Client: The target is a BlaI/MecI/CopY family transcriptional regulator from Verrucomicrobium, possibly just one domain of it.

Target sequence: MKRKLHELSRRERQIMELILVKGSASAAEVEAGIPDAPSYSAIRALLRILEEKGHLKHREEGGRYVYEPIEAPQTASRSALQQVVKTFFGGSLADAVAAFVDDKDGDLSSDELKRLEDIIKKAGKPGSEPRAS

Starting minibinder: DPVVFEADENLRAIIRRDGRRVTVTFLAIKEGYILIVAFELKSEEYIYGLLAIKLFLIGAEKKWGIDKKKIRKLGKKIFKKIRKEEKEIEEEEQ

The predicted pose of the binder on its target:
Amino acid sequence: MKRKLHELSRRERQIMELILVKGSASAAEVEAGIPDAPSYSAIRALLRILEEKGHLKHREEGGRYVYEPIEAPQTASRSALQQVVKTFFGGSLADAVAAFVDDKDGDLSSDELKRLEDIIKKAGKPGSEPRAS
Amino acid sequence: DPVVFEADENLRAIIRRDGRRVTVTFLAIKEGYILIVAFELKSEEYIYGLLAIKLFLIGAEKKWGIDKKKIRKLGKKIFKKIRKEEKEIEEEEQ
């Protein structure tokens, strides 16, 4: 049975946050950096699980494993968008578009808003099917 | 240097830059959820990354009930950081 790769346990999330902030960490550095850390052997097992889930990779440095986040592929932004639409909008791009249009926060530049609106308009037209990719 | 922003104790965003590449990782502690948004600054994929971030923030507020003011504050911090990275890249590449 395959685990869902985007679901993490509490300890896995603690380890991921630490490594994302530090850039990399050995098991010893993880142990030192987590309050109320589990045993060293438990940390090593959790690091292996995070590797198996595709979130970490390791390299050897000074005779020990140093873990770092896996580099996202070049299409990662489109994959993240798909994940968000699936998770929060029931897989409906039209619902996501409607939510975006209704949001009035001014975080984006005028040029970026125009680019996004054009992309959304082409992709999420009312009464049309989302584009299959 | 990675930075960490929080909406509350349960939603964090970690932002990293390596060259032109920005990675925004959301960790939702109670929901046990991770979202990784990565894109190259000044590339076509940049705009899809911005959309993913925006839609995630909207979805997290509405589906997980995270406070609207905290979500807005988190979004402002994230986009301000992205703008800072855009400016730094422009200066490095002149």

What is the site like?

Consultant: It is mostly helical. The binder's sheet lies across target R13, E17 and L20, while its first helix meets a hydrophobic patch around target L81, F100 and L116, edged by acidic residues. Every structure and binding effect here is inferred by computation, not observed.

Client: Call the best design so far the template. Is the mutant with P2A, E40D, I47L and G49A an upgrade over it?

Consultant: No, it's a predicted sideways move. Binder L47 keeps target R115 and I119 but loses E112 and L116, while the other mutations change little at the interface. The starting design remains the template.

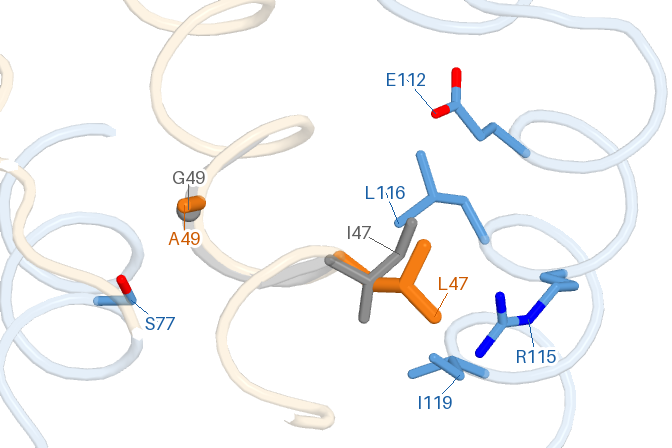
I47L and G49A near target S77, R115 and I119, with old side chains gray, new ones orange and target residues blue. Only one of the repeated predictions is pictured each time, with dashes for its possible hydrogen bonds; a bond that most other predictions lack is treated as absent in the text.

Client: Can R12S, R16L, G59E and G75I be regarded as beneficial?

Consultant: No, they are predicted to be detrimental. Binder S12 trades a salt bridge to target E17 for a hydrogen bond, and binder L16 leaves target L20. Binder E59 puts a charge against target F88 and F89, plausibly a poor match for those rings.

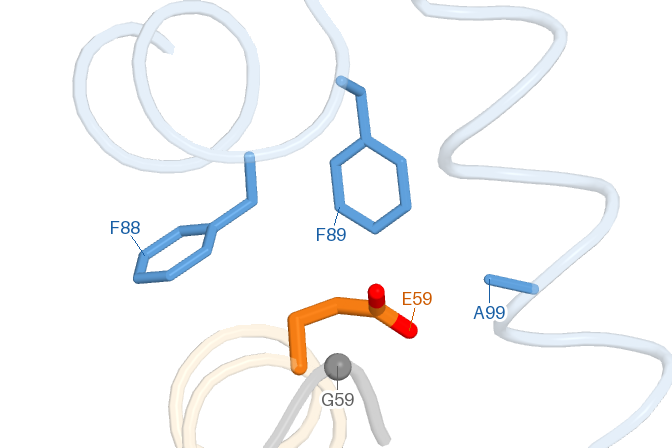
G59E beside target F88, F89 and A99.

Client: Is binding impaired by I34L and E40T?

Consultant: No, it's preserved in the model. Binder L34 still meets target L8 and H55 but loses H6, including a backbone hydrogen bond, which therefore seems dispensable. Binder T40 only grazes target Q74. The template stays.

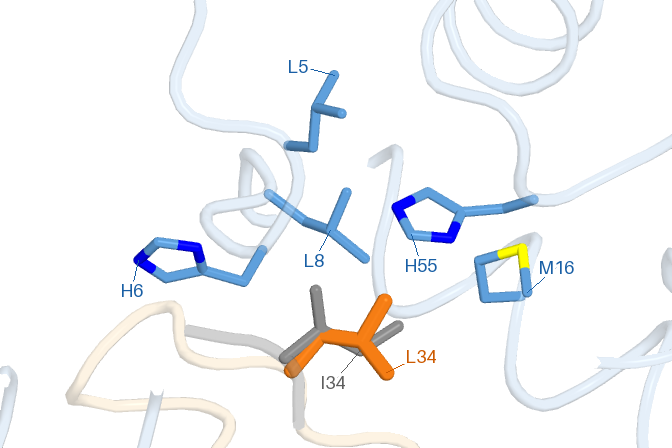
I34L among target H6, L8 and H55.

Client: Are I29K and Y48F bad news for binding?

Consultant: No, the predicted news is neutral, so the template stands. Binder F48 lacks the hydroxyl that bonded to target R78 but still rests against R78 and I119, suggesting the ring matters more. Binder K29 brings a like charge near target R13 without an evident net penalty.

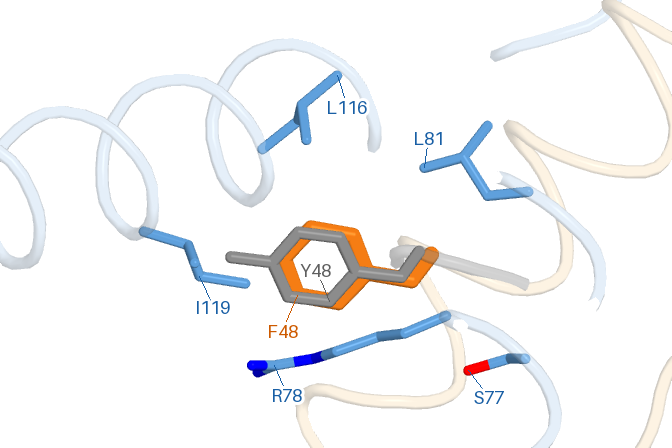
Y48F beside target S77, R78 and I119.

Client: Do P2A, A28R, I34L and Y46R cost us anything?

Consultant: No cost; predicted binding holds. Binder R46 replaces a hydrogen bond to target E112 with a salt bridge, while binder A2 leaves target V21 and binder L34 loses target H6 and L8. Gains and losses may cancel. We keep the template.

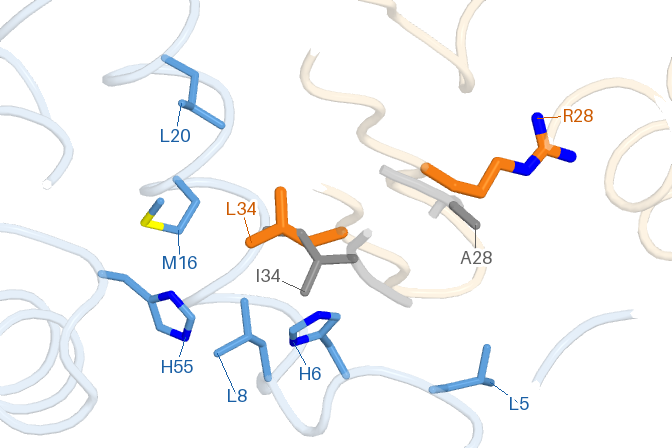
I34L and A28R with target H6, L8 and H55.

Client: Is the mutant with I14F, R21K, E45S and K54L an upgrade?

Consultant: No, it's a large predicted downgrade, and the pose shifts. Binder L54 cannot make lysine's salt bridges to target D103, D105 and D107, and binder S45 loses the links to target S77 and R78. Binder F14 and K21 also lose their contacts. Stripping those charge pairs is a likely cause, though no mutation is isolated.

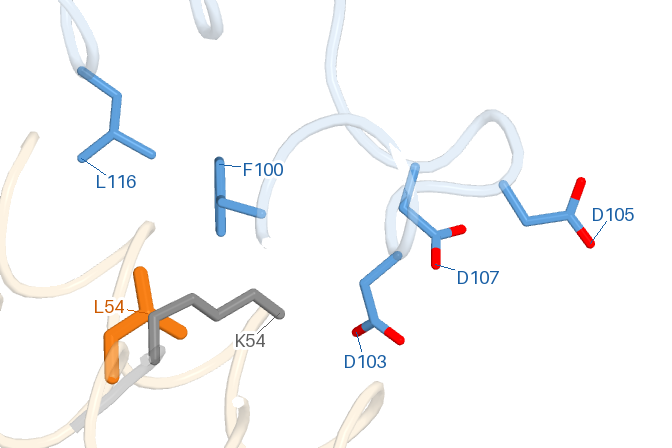
K54L among target F100, D103, D105 and D107.

Client: Can Y33D and I36T be regarded as beneficial?

Consultant: Yes, they are predicted to be beneficial, and this mutant becomes the template. The contacts don't explain it: binder Y33 touched target H6 and hydrogen-bonded to Q83 and T87, whereas binder D33 merely brushes target H55. Binder position 36 is marginal before and after.

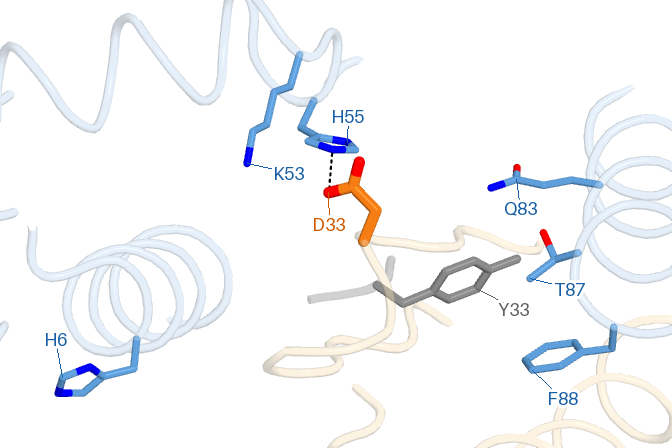
Y33D with target H6, H55, Q83 and T87.

Client: Is binding impaired by R16M and L35R?

Consultant: Yes, predicted binding is impaired. Binder M16 only skims target L20, where arginine rested, and binder R35 abandons target A80 and Q83. Binder A38 also loses its backbone bond to target S77, so the strand may be sitting differently.

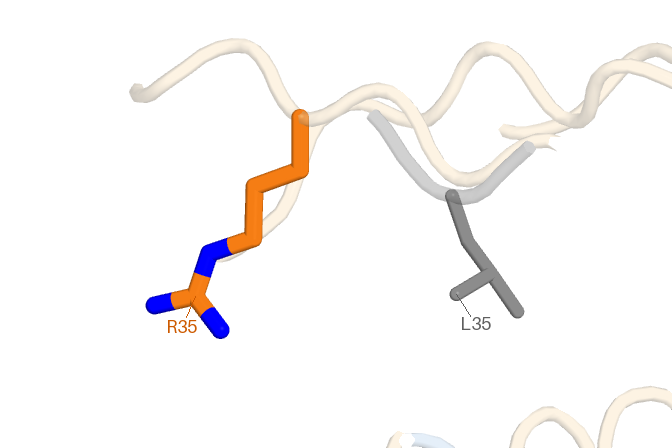
L35R, with the old binder laid onto the new pose and no target residue close enough to draw.

Client: Real talk, are P2V, E9Y, L27M and L51M bad news?

Consultant: Yes, predicted binding suffers. Both methionines keep the leucines' partners, and binder M27 adds target R13. Binder V2 still meets target V21, and binder Y9 finds no partner. These contacts offer no clear explanation.

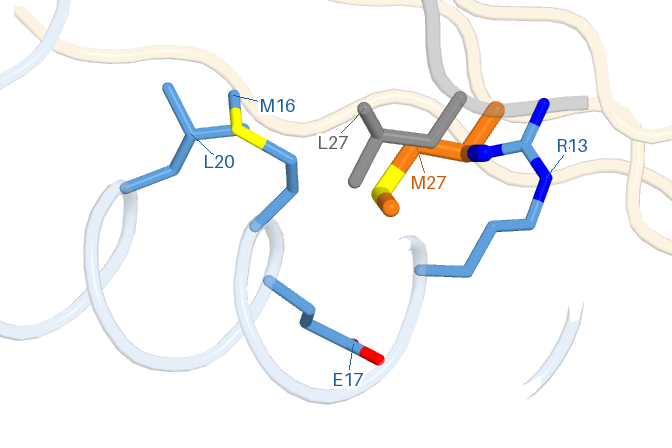
L27M against target R13, M16, E17 and L20.

Client: Do P2E, E45R, I47L and A52P cost us anything?

Consultant: Yes, they cost predicted binding. Reversing the charge at binder 45 removes the salt bridge to target R78 and the hydrogen bonds to S77. Binder L47 slips off target L116, though an earlier mutant tolerated that. Binder P52 keeps its contacts, but proline may strain the helix.

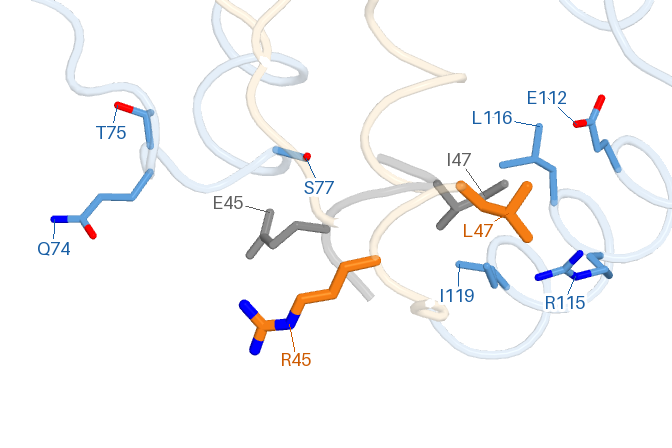
E45R and I47L near target S77, E112, L116 and I119.

Client: Is the mutant with R21K, A38L, E44A and R83E an upgrade?

Consultant: No, it's a predicted downgrade. Binder R83 bonded to the backbone of target D107 and paired with E112; glutamate does neither and probably suits that acidic area poorly. Binder K21 loses the bond to target A72. Binder L38 gains target A72 and A76, apparently without compensating.

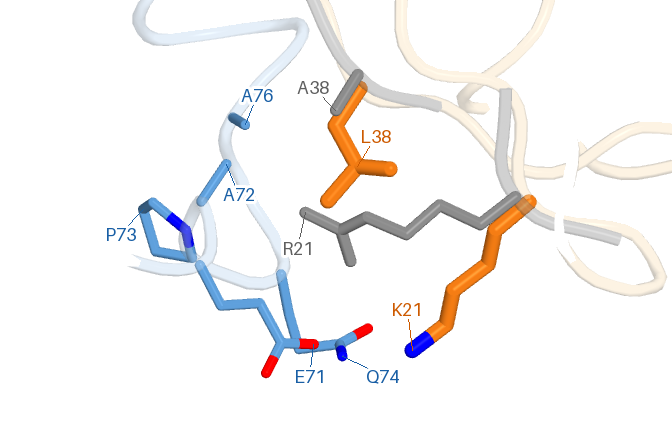
A38L and R21K near target E71, A72, Q74 and A76.

Client: Can E9Q, D33I, G59Y and G75V be regarded as beneficial?

Consultant: No, they are strongly detrimental in the prediction. Binder I33 and Y59 both reach target F88, and binder V75 meets target D107, yet binder E45 loses its salt bridge to target R78. Both mutants replacing the glycines at binder 59 and 75 fare worse, so crowding there is possible.

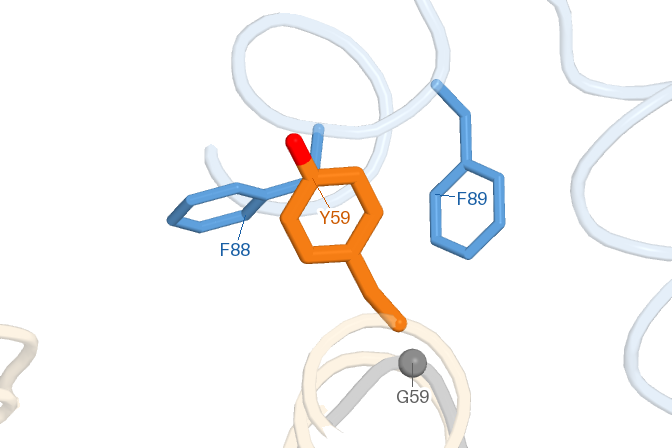
G59Y beside target F88 and F89.

Client: Is binding impaired by P2W and I58R?

Consultant: Yes, it's impaired in the model. Binder W2 adds a hydrogen bond to the backbone of target V21. Binder R58 keeps target A99 but loses D103, forming no salt bridge despite the opposite charge. Isoleucine may simply fit better, though either mutation could be responsible.

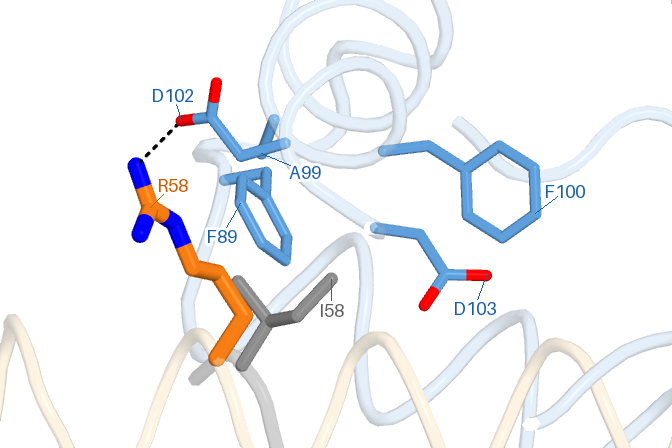
I58R near target A99, F100 and D103.

Client: Are E40T and K81E bad news?

Consultant: No, it's neutral news for predicted binding, and the template is unchanged. Neither position has a steady target contact. Elsewhere, binder L35 leaves target A80 and Q83, and binder R21 loses its bond to target A72, so neither loss is necessarily harmful.

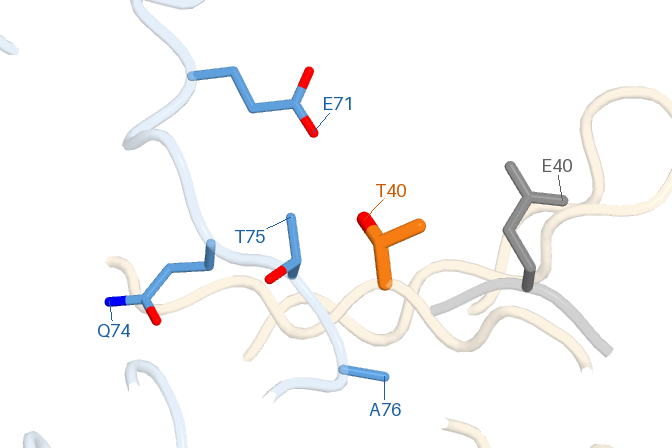
E40T near target Q74, with the old binder laid onto the new pose.

Client: Do I14K and F79V cost us anything?

Consultant: Yes, a great deal of predicted binding is lost. Binder V79 hardly reaches target D107 and L108, which phenylalanine covered. Binder K14 bonds to the backbone of target L20 but leaves E17, and binder E45 loses its salt bridge to target R78. Lost bulk at binder 79 and new charge at 14 are both suspects.

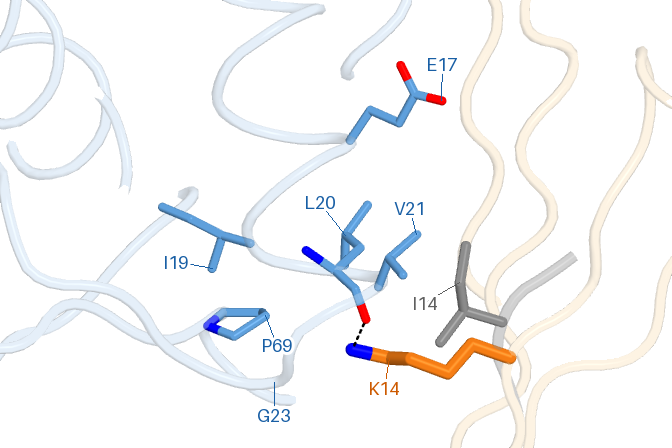
I14K beside target E17, L20 and V21.

Client: Is the mutant with V4E, T25Y, L27Y and A38T an upgrade?

Consultant: No, the prediction is a downgrade. Binder Y27 keeps target L20 but loses M16 and E17, and binder Y25 turns from target L20 to E71, so the rings may be too bulky. Binder E4 puts a like charge near target E17, and binder T38 loses the backbone bond to target S77.

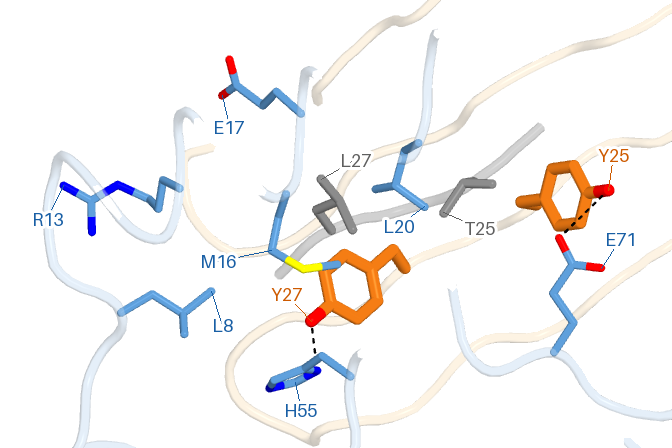
L27Y and T25Y near target M16, E17, L20 and E71.

Client: Can V37F, I47D, G49D and L55M be regarded as beneficial?

Consultant: No, they are modelled as detrimental, with a shifted pose. Binder D47 gains a salt bridge to target R115 but forfeits L116 and I119, and binder M55 loses target F89 and F100. New polar links, including binder D49 to target S77, seem a poor exchange for that hydrophobic packing.

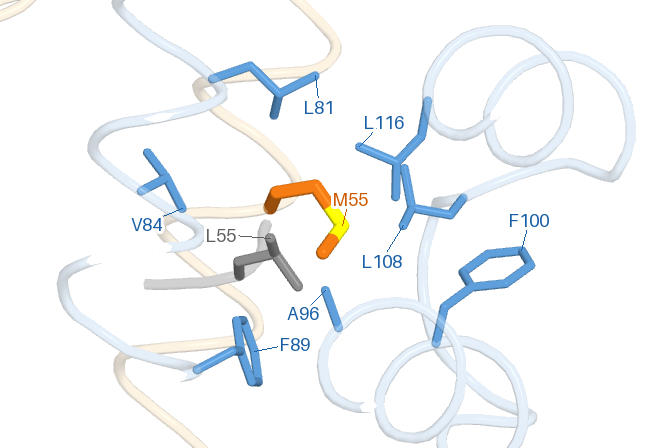
L55M among target L81, F89, A96 and F100.

Client: Is binding impaired by L51F and F79Y?

Consultant: No, predicted binding is preserved. Binder F51 keeps target L81, F100 and L116, and binder Y79 keeps target D107 and L108. Both positions appear to accept these aromatic side chains, but the template stays.

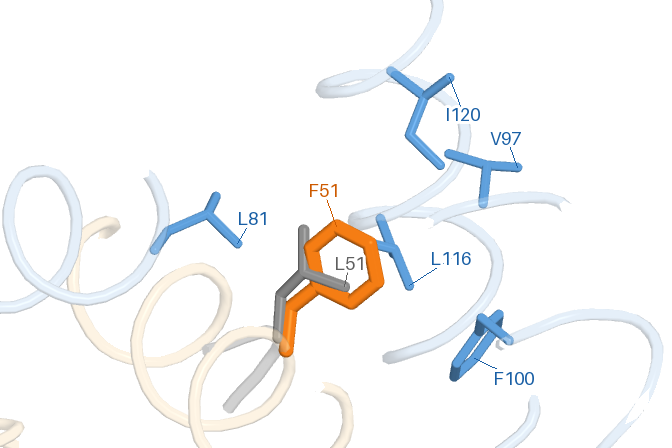
L51F among target L81, F100 and L116.

Client: Are I34L, T36I, E40T and A52G bad news?

Consultant: No, good news: predicted binding rises, and this mutant becomes the template. Binder I36 takes over target M16 and H55 from position 34, whose leucine now meets target E12 and R13. Binder T40 gains a backbone bond to target S77, while binder G52 loosens contact with target A80 and L81. The strand appears to reseat. I34L and E40T together were neutral earlier, so T36I, A52G or the combination may be responsible.

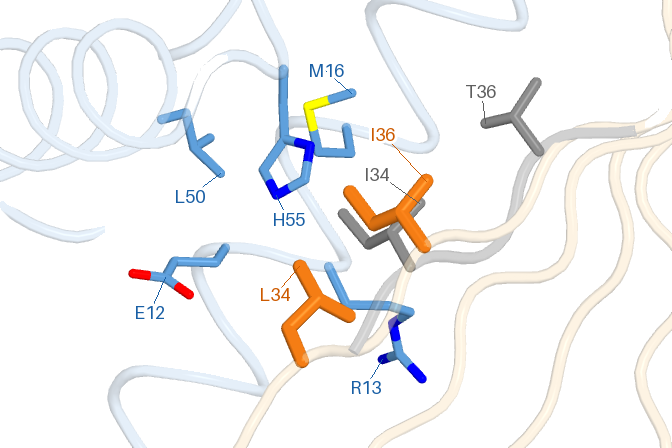
I34L and T36I near target E12, R13, M16 and H55, with the old binder laid onto the new pose.

Client: Which design is best overall?

Consultant: That one, predicted to bind far better than the start, with a confidently modelled interface. It carries Y33D, I34L, E40T and A52G, with binder 36 back to isoleucine.

Final sequence: DPVVFEADENLRAIIRRDGRRVTVTFLAIKEGDLLIVAFTLKSEEYIYGLLGIKLFLIGAEKKWGIDKKKIRKLGKKIFKKIRKEEKEIEEEEQ

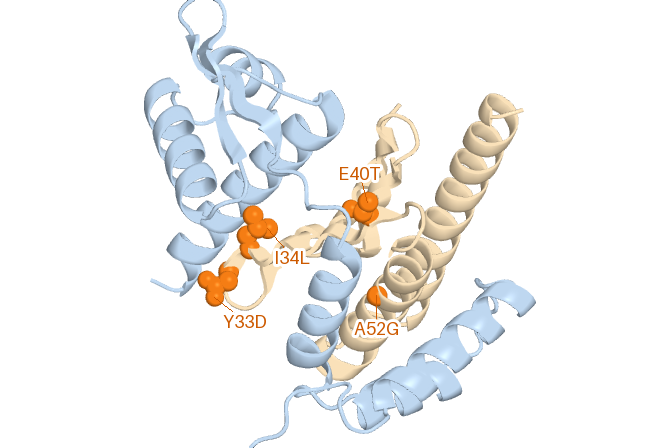
The final complex, with the target pale blue, the binder pale orange and side chains differing from the start as orange spheres.

Client: So what does this target want from a binder?

Consultant: The predictions favor a hydrophobic helix face, with binder I47, L51 and L55 against target L81, F89, F100, L116 and I119, and binder F56 and W64 against target F88. Phenylalanine is tolerated at binder 48 and 51, and an aromatic ring seems preferred at 79. Around that core, they favor binder K54 and R83 facing target D103, D105, D107 and E112, and binder E45 by target S77 and R78.

On the sheet, they favor binder R12 paired with target E17, binder I14, R16 and L27 over target L20, and aliphatic side chains at binder 34 and 36 near target R13, M16 and H55.

The warnings come from grouped mutations, so they are tentative. The predictions disfavor removing or reversing those charges, adding charge at binder 14, 47 or 58, proline at 52, and larger side chains at 25, 27, 38, 59 or 75. Extra contacts alone do not reliably improve predicted binding.